# Recognition of a PanZ acetyltransferase domain by a helical minibinder

The target is a PanZ acetyltransferase (GNAT) domain-containing protein from Gammaproteobacteria.

Target sequence: MPVVAEIVSEPSAQDLIDLKKTYENQDDWLQKAVAGDDMVVAGRFNDRLVCAFVLRNEADHWVLEKLQVREITRRRGVARQTLNSALKTLGFERPISADLSNHPELTDLFTELGFEATNEKTYQWQP

The binding site lies near the target's N-terminus. It combines helical surface, bearing nonpolar residues such as L16, I17, L30 and V34 and the charged K20, K21 and D27, with loops at V8–S12 and G36–D37. The binder is a 64-residue protein that presents two helices to this site.

Starting design: HLTEKDREFLKRMFREFSKELKSQEKKLKEYEASGASSSKIEKVKRIIRFLKRALKHLREELNA

At the outset, binder helix 1 lays F9, L10, M13 and F17 against the target's helices, while its D6 and R12 form salt bridges with target K21 and D27. Binder helix 2 reaches the loops through residues including K43, F50 and H57.

All structures and binding effects described here are computational predictions, not experimental measurements. Every substitution is made in the binder, and each mutant is compared with the working design, the best one so far.

## L2M, F9M and H57K

The L2M, F9M, H57K mutant is predicted to keep about the affinity of the starting design. Binder L2 only grazes target I17, and M2 finds no lasting partner. In helix 1, M9 retains the phenylalanine's contacts with target I17 and K20 but trades L16 for K21. In helix 2, K57 hydrogen-bonds to the backbone of target E10, where histidine used that of P11.

The binder also shifts: its M13 moves from target L30 to L16 and K20, and its E16 forms a salt bridge with K20. Gains and losses may roughly cancel, and the starting design stays.

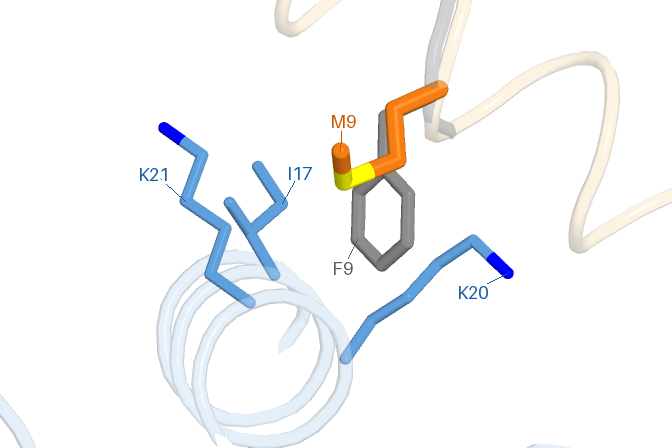
F9M beside target I17, K20 and K21, with the old binder laid onto the new pose; the old side chain is gray, the new one orange and target residues blue. In every panel, a dashed line is a polar contact in that particular model; the discussion ignores those that don't recur across predictions.

## F50Y

Against the working design, F50Y is predicted to make a poorer binder. F50, in helix 2, bridges the target's loop at S9 and P11 and its helix at A33 and V34. Of these, tyrosine keeps only S9. Its hydroxyl probably fits badly in a largely nonpolar niche, where it needs both extra room and a hydrogen-bonding partner. Phenylalanine is retained.

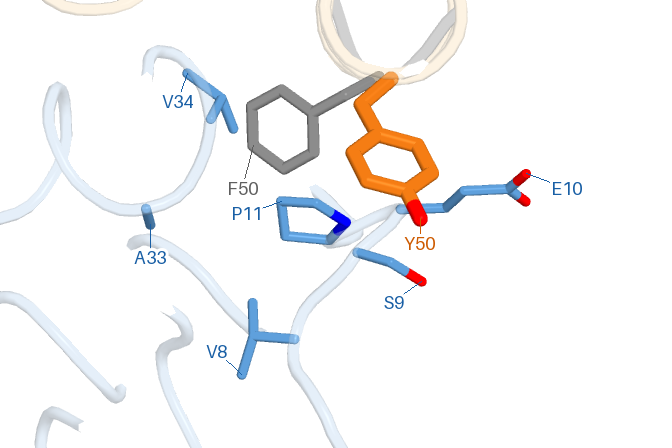
F50Y with target V8, S9, E10, P11, A33 and V34.

## H57N

For the H57N mutant, the computed affinity improves. Asparagine does what histidine did in helix 2, hydrogen-bonding to the backbone of target P11 and resting against S12. The new contact is a turn away, where binder A54 now meets P11. A compact amide may let the helix settle closer to the loop while still satisfying its backbone. H57N enters the working design.

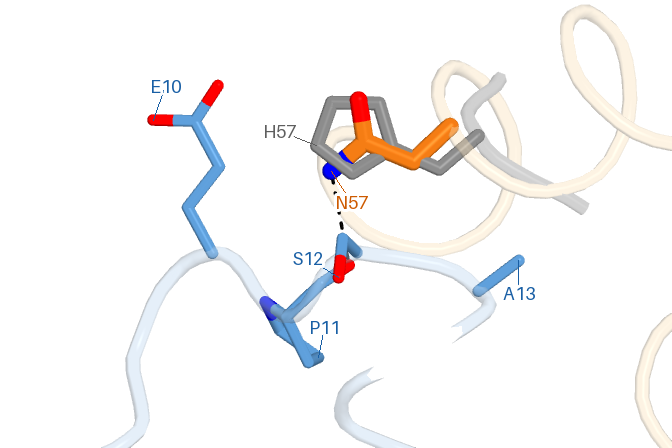
H57N with target E10, P11, S12 and A13.

## D6G, F9I and F50R

Together, D6G, F9I and F50R greatly weaken predicted binding, and no reliable complex emerges. Glycine removes the helix 1 side chain that pairs with target K21 and touches I17. Isoleucine replaces the ring lying across target L16, I17 and K20. Arginine brings a charge into the niche of binder F50, which in the working design also includes target V8. Any of these could be costly, and the mutant is set aside without showing which matters most.

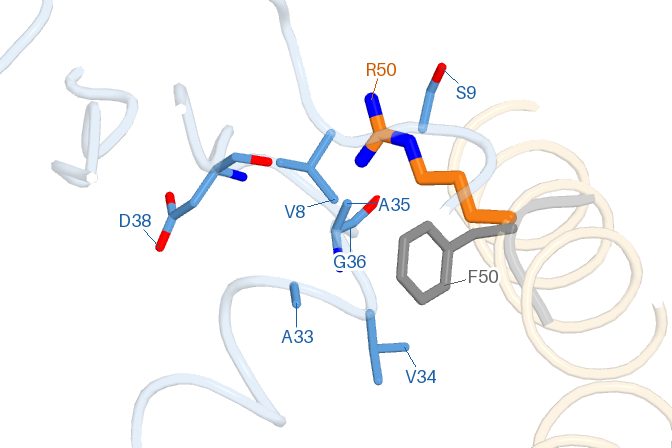
F50R, laid onto the earlier design's pose, near target V8, S9, A33, V34 and G36.

## F50Y in the N57 background

The binder bearing F50Y alongside N57 is expected to engage the target far less tightly than the working design. Tyrosine keeps target S9, P11 and V34 and reaches A35, but gives up V8 and A33. Farther along helix 2, binder A54 leaves target P11 and binder L58 leaves A13. The hydroxyl again appears to unseat the ring, this time disturbing the helix as well. F50 stays.

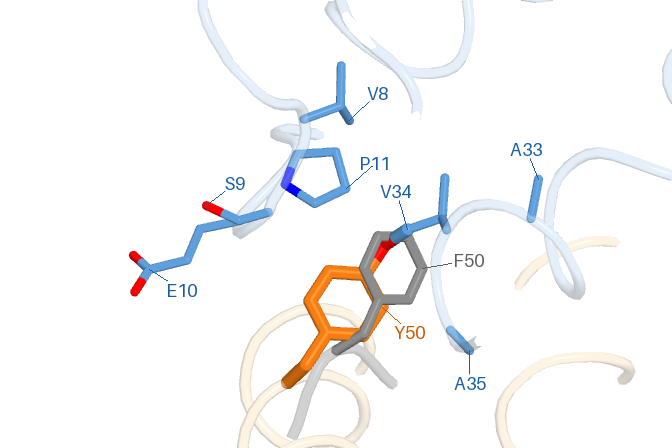
F50Y with target V8, S9, P11, A33, V34 and A35.

## L58F

The prediction for L58F is a large loss of affinity. L58, near the end of helix 2, fits against target A13 and L16, whereas the mutant cannot be placed with confidence. Both side chains are hydrophobic, so shape is the likelier problem: a rigid, broad ring may not fit where a branched aliphatic group does. Leucine is kept.

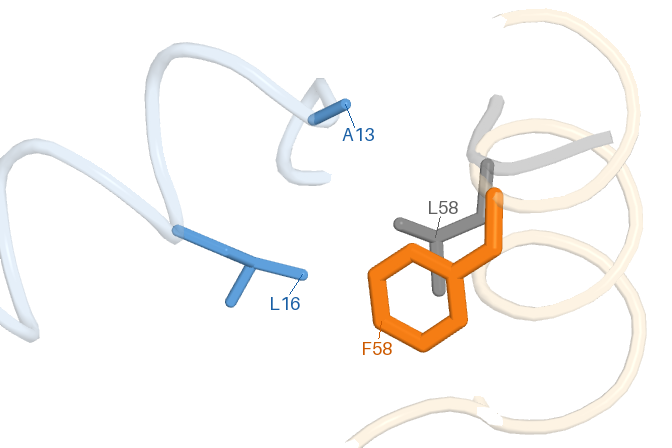
L58F with target A13 and L16.

## R12K, R46D and R53K

The R12K, R46D, R53K mutant is predicted to lose much of its affinity and has no dependable binding mode. Two substitutions conserve charge, at binder R12, now only lightly touching target D27, and at binder R53, which lies against E10. The third reverses it. In helix 2, R46 hydrogen-bonds to the backbone of target G36 and forms a salt bridge with D37, which aspartate would tend to repel. That reversal is a plausible cause, though it is not tested alone. None is carried forward.

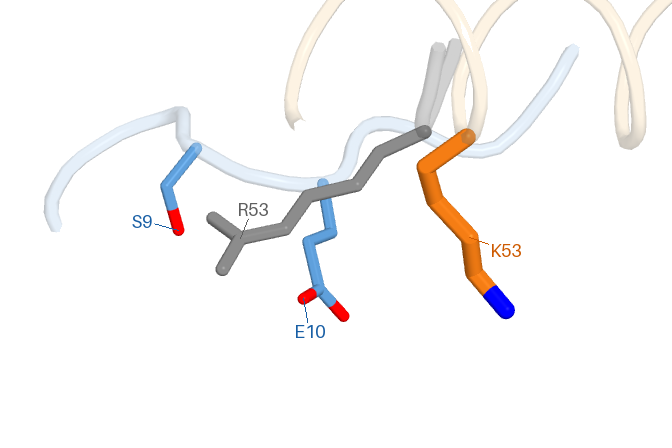
R53K with target S9 and E10.

## L2F, F50Y and R53Q

Against the working design, L2F, F50Y and R53Q are predicted to leave a far poorer binder, with no well-defined position on the target. Binder L2, in the N-terminal loop, merely brushes target Q14 and I17, and R53 contacts E10. Since F50Y is already damaging alone, it could account for the result, and little can be learned about the other two substitutions. The working design stands.

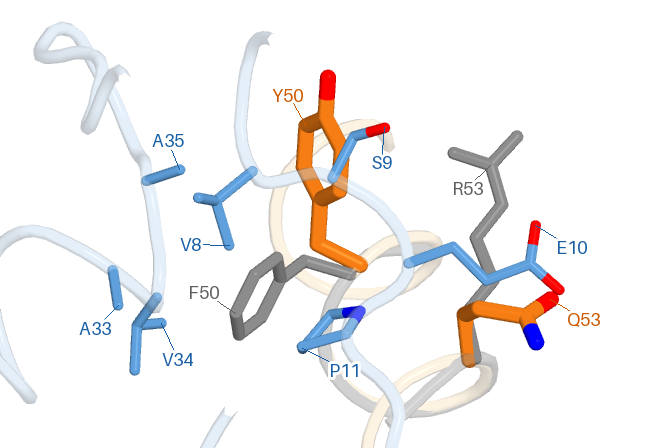
F50Y and R53Q, laid onto the earlier design's pose, near target V8, S9, E10, P11, A33 and V34.

## A54L

For the A54L mutant, the modelled affinity declines sharply. Leucine still touches target P11, as alanine does, but its neighbours in helix 2 suffer. Binder N57 loses its hydrogen bond to the P11 backbone, R53 leaves target E10, and K43 no longer packs against target D37. Although binder F50 picks up E10, the larger side chain seems to act as a wedge between helix and loop. Alanine remains.

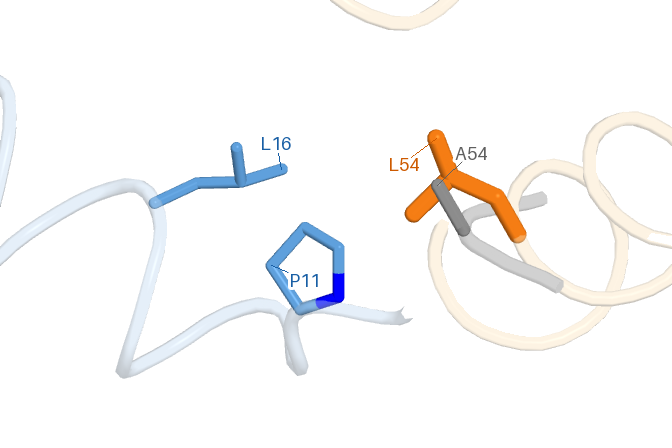
A54L with target P11 and L16.

## F50E

F50E severely weakens computed binding and leaves no credible pose. The phenyl ring spans target V8, S9, P11, A33 and V34. Glutamate offers much less nonpolar surface, and its carboxylate would have to shed water with no positive partner among those residues. The substitution is rejected.

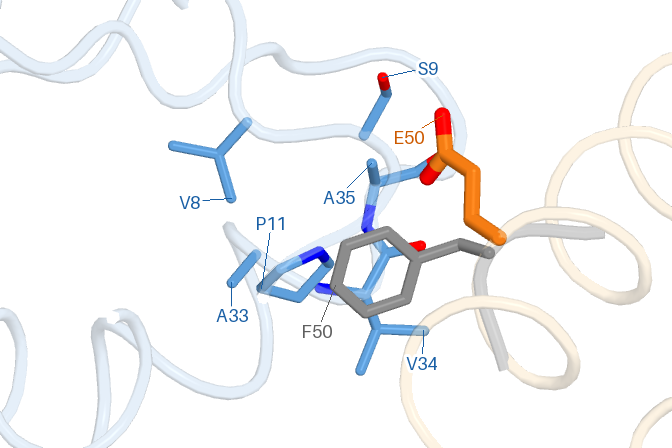
F50E, laid onto the earlier design's pose, near target V8, S9, P11, A33 and V34.

## F17M, R46Q and L58F

The binder bearing F17M, R46Q and L58F is predicted to engage the target much less tightly, and in a different pose. In the working design, binder F17 and L58 both touch target L16, while R46 holds G36 and D37. In the mutant, M17 skims target V4, A5 and E6, F58 lies on V4, and Q46 meets M39. These contacts reflect a displaced binder and say little about local fit. L58F, harmful by itself, may be enough to explain the loss, and nothing is adopted.

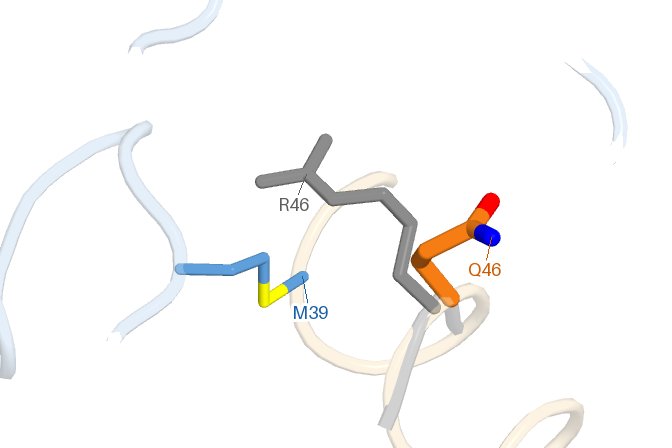
R46Q beside target M39, with the old binder laid onto the new pose.

## F9V

F9V is flagged for a large predicted drop in affinity. Phenylalanine reaches from helix 1 across target L16, I17 and K20; valine only just reaches K20. Binder M13 gains L16, but K43 loses its salt bridge with target D37 and A54 loses P11. Position 9 appears to need reach as well as hydrophobicity, which would also explain why the longer methionine is tolerated in the earlier triple mutant. F9 is retained.

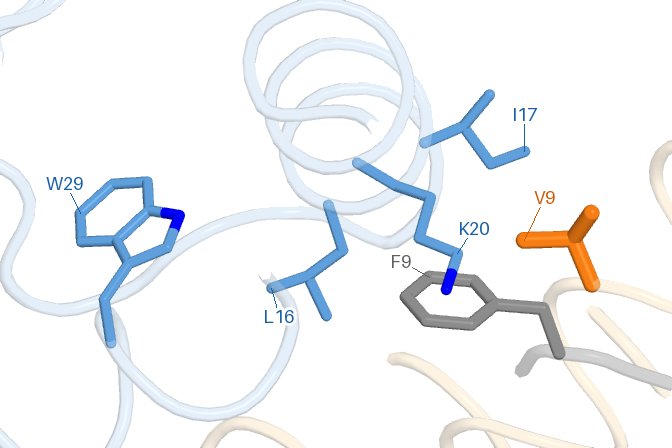
F9V with target L16, I17, K20 and W29.

## D6K, F9Y and F50L

The D6K, F9Y, F50L mutant is expected to lose a great deal of affinity. It docks differently, with binder Y9 on target P2 and V4, L50 on I7 and F92, and K6 without a stable contact. In the original pose, lysine would face target K21 in place of a complementary aspartate, and both phenylalanine contacts would be altered. The effects cannot be separated, and the working design is unchanged.

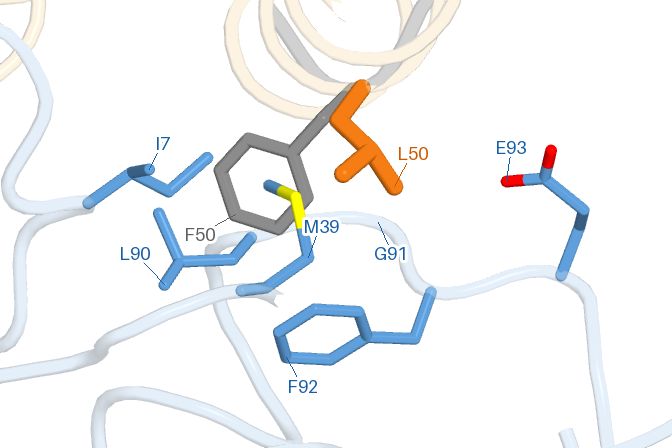
F50L near target I7, M39 and F92, with the old binder laid onto the new pose.

## F17Y

Against the working design, F17Y is predicted to leave binding about the same. The helix 1 ring exchanges its contact with target L16 for one with L30, another nonpolar partner. This position presumably has more room for a hydroxyl than position 50 does. With no clear gain, F17 stays.

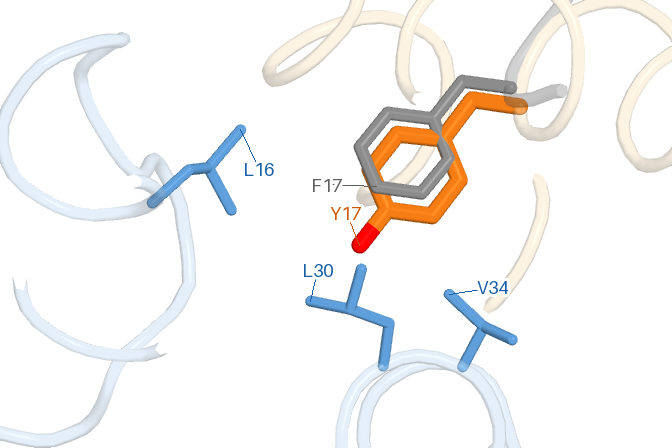
F17Y with target L16, L30 and V34.

## M13L, I47S and R53V

For the M13L, I47S, R53V mutant, the predicted affinity improves greatly. In helix 1, L13 keeps methionine's contact with target L30 and adds L16. In helix 2, S47 replaces isoleucine's packing against target A35 with a hydrogen bond to the V34 backbone. V53 still touches target E10, so that contact does not require a positive charge.

Binder F17 and E20 also gain contact with target V34, and R46 packs against G36, although L58 loses A13. The shorter side chains may allow a closer fit around V34, but no one substitution can be credited. All three enter the working design.

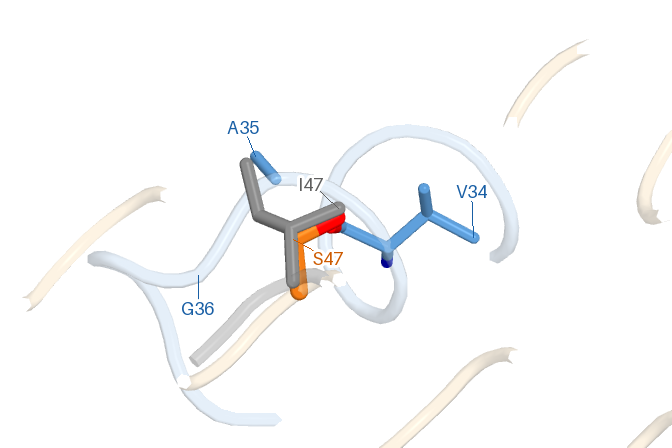
I47S with target V34, A35 and G36.

## L58E

L58E strongly weakens predicted binding, and no convincing complex forms. Binder L58 now touches only target L16, yet this modest contact seems important. Glutamate would put a charge against a hydrocarbon side chain and might also disturb packing between the binder's helices. Leucine stays.

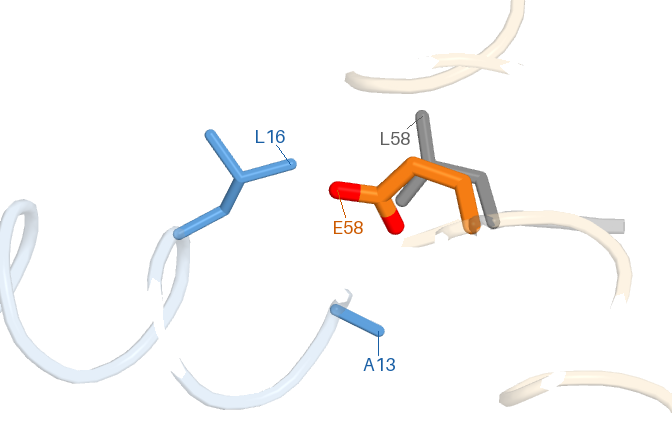
L58E, laid onto the earlier design's pose, near target A13 and L16.

## L58W

The binder bearing L58W is predicted to engage the target far less tightly, again without a trustworthy pose. Tryptophan offers target L16 ample nonpolar surface but is much bulkier than leucine. Taken with the phenylalanine and glutamate mutants, this suggests that position 58 needs both moderate size and nonpolar character. L58 is kept.

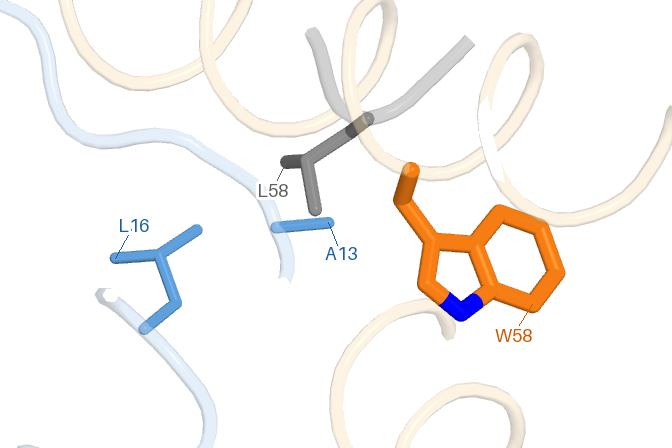
L58W with target A13 and L16.

## The final design

The best design overall carries M13L, I47S, R53V and H57N. It is predicted to bind far better than the starting design, and its interface is modelled with confidence.

Final sequence: HLTEKDREFLKRLFREFSKELKSQEKKLKEYEASGASSSKIEKVKRSIRFLKVALKNLREELNA

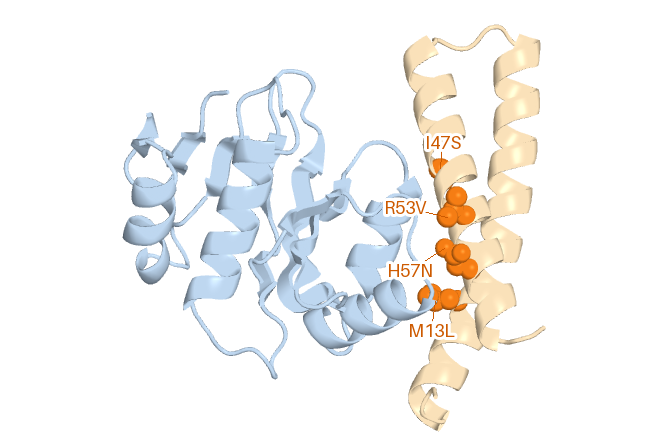
The final complex, with the target pale blue, the binder pale orange and the side chains that differ from the start shown as orange spheres.

## What this target wants from a binder

The predictions favor a nonpolar core of well-matched shapes. Binder F50 bridges the target's V8–P11 loop and A33–V34, and binder F9 covers target L16, I17 and K20. Leucine suits position 58, against target L16, and serves at position 13, against L16 and L30. Position 17 accepts either phenylalanine or tyrosine.

Where helix 2 approaches the target's backbone, the predictions favor small residues: alanine at 54, asparagine at 57 bonding to target P11 and, as part of a combined change, serine at 47 bonding to V34 and valine at 53. Complementary charges line the rim, with binder D6, R12 and K43 facing target K21, D27 and D37, and binder R46 bonding to the G36 backbone. Their individual contributions are not isolated.

The changes to avoid are a hydroxyl or charge at position 50, a short side chain at 9, added bulk at 54, and an aromatic or acidic residue at 58. Charge reversals at 6 and 46 are also suspect, though they appear only in combination with other substitutions.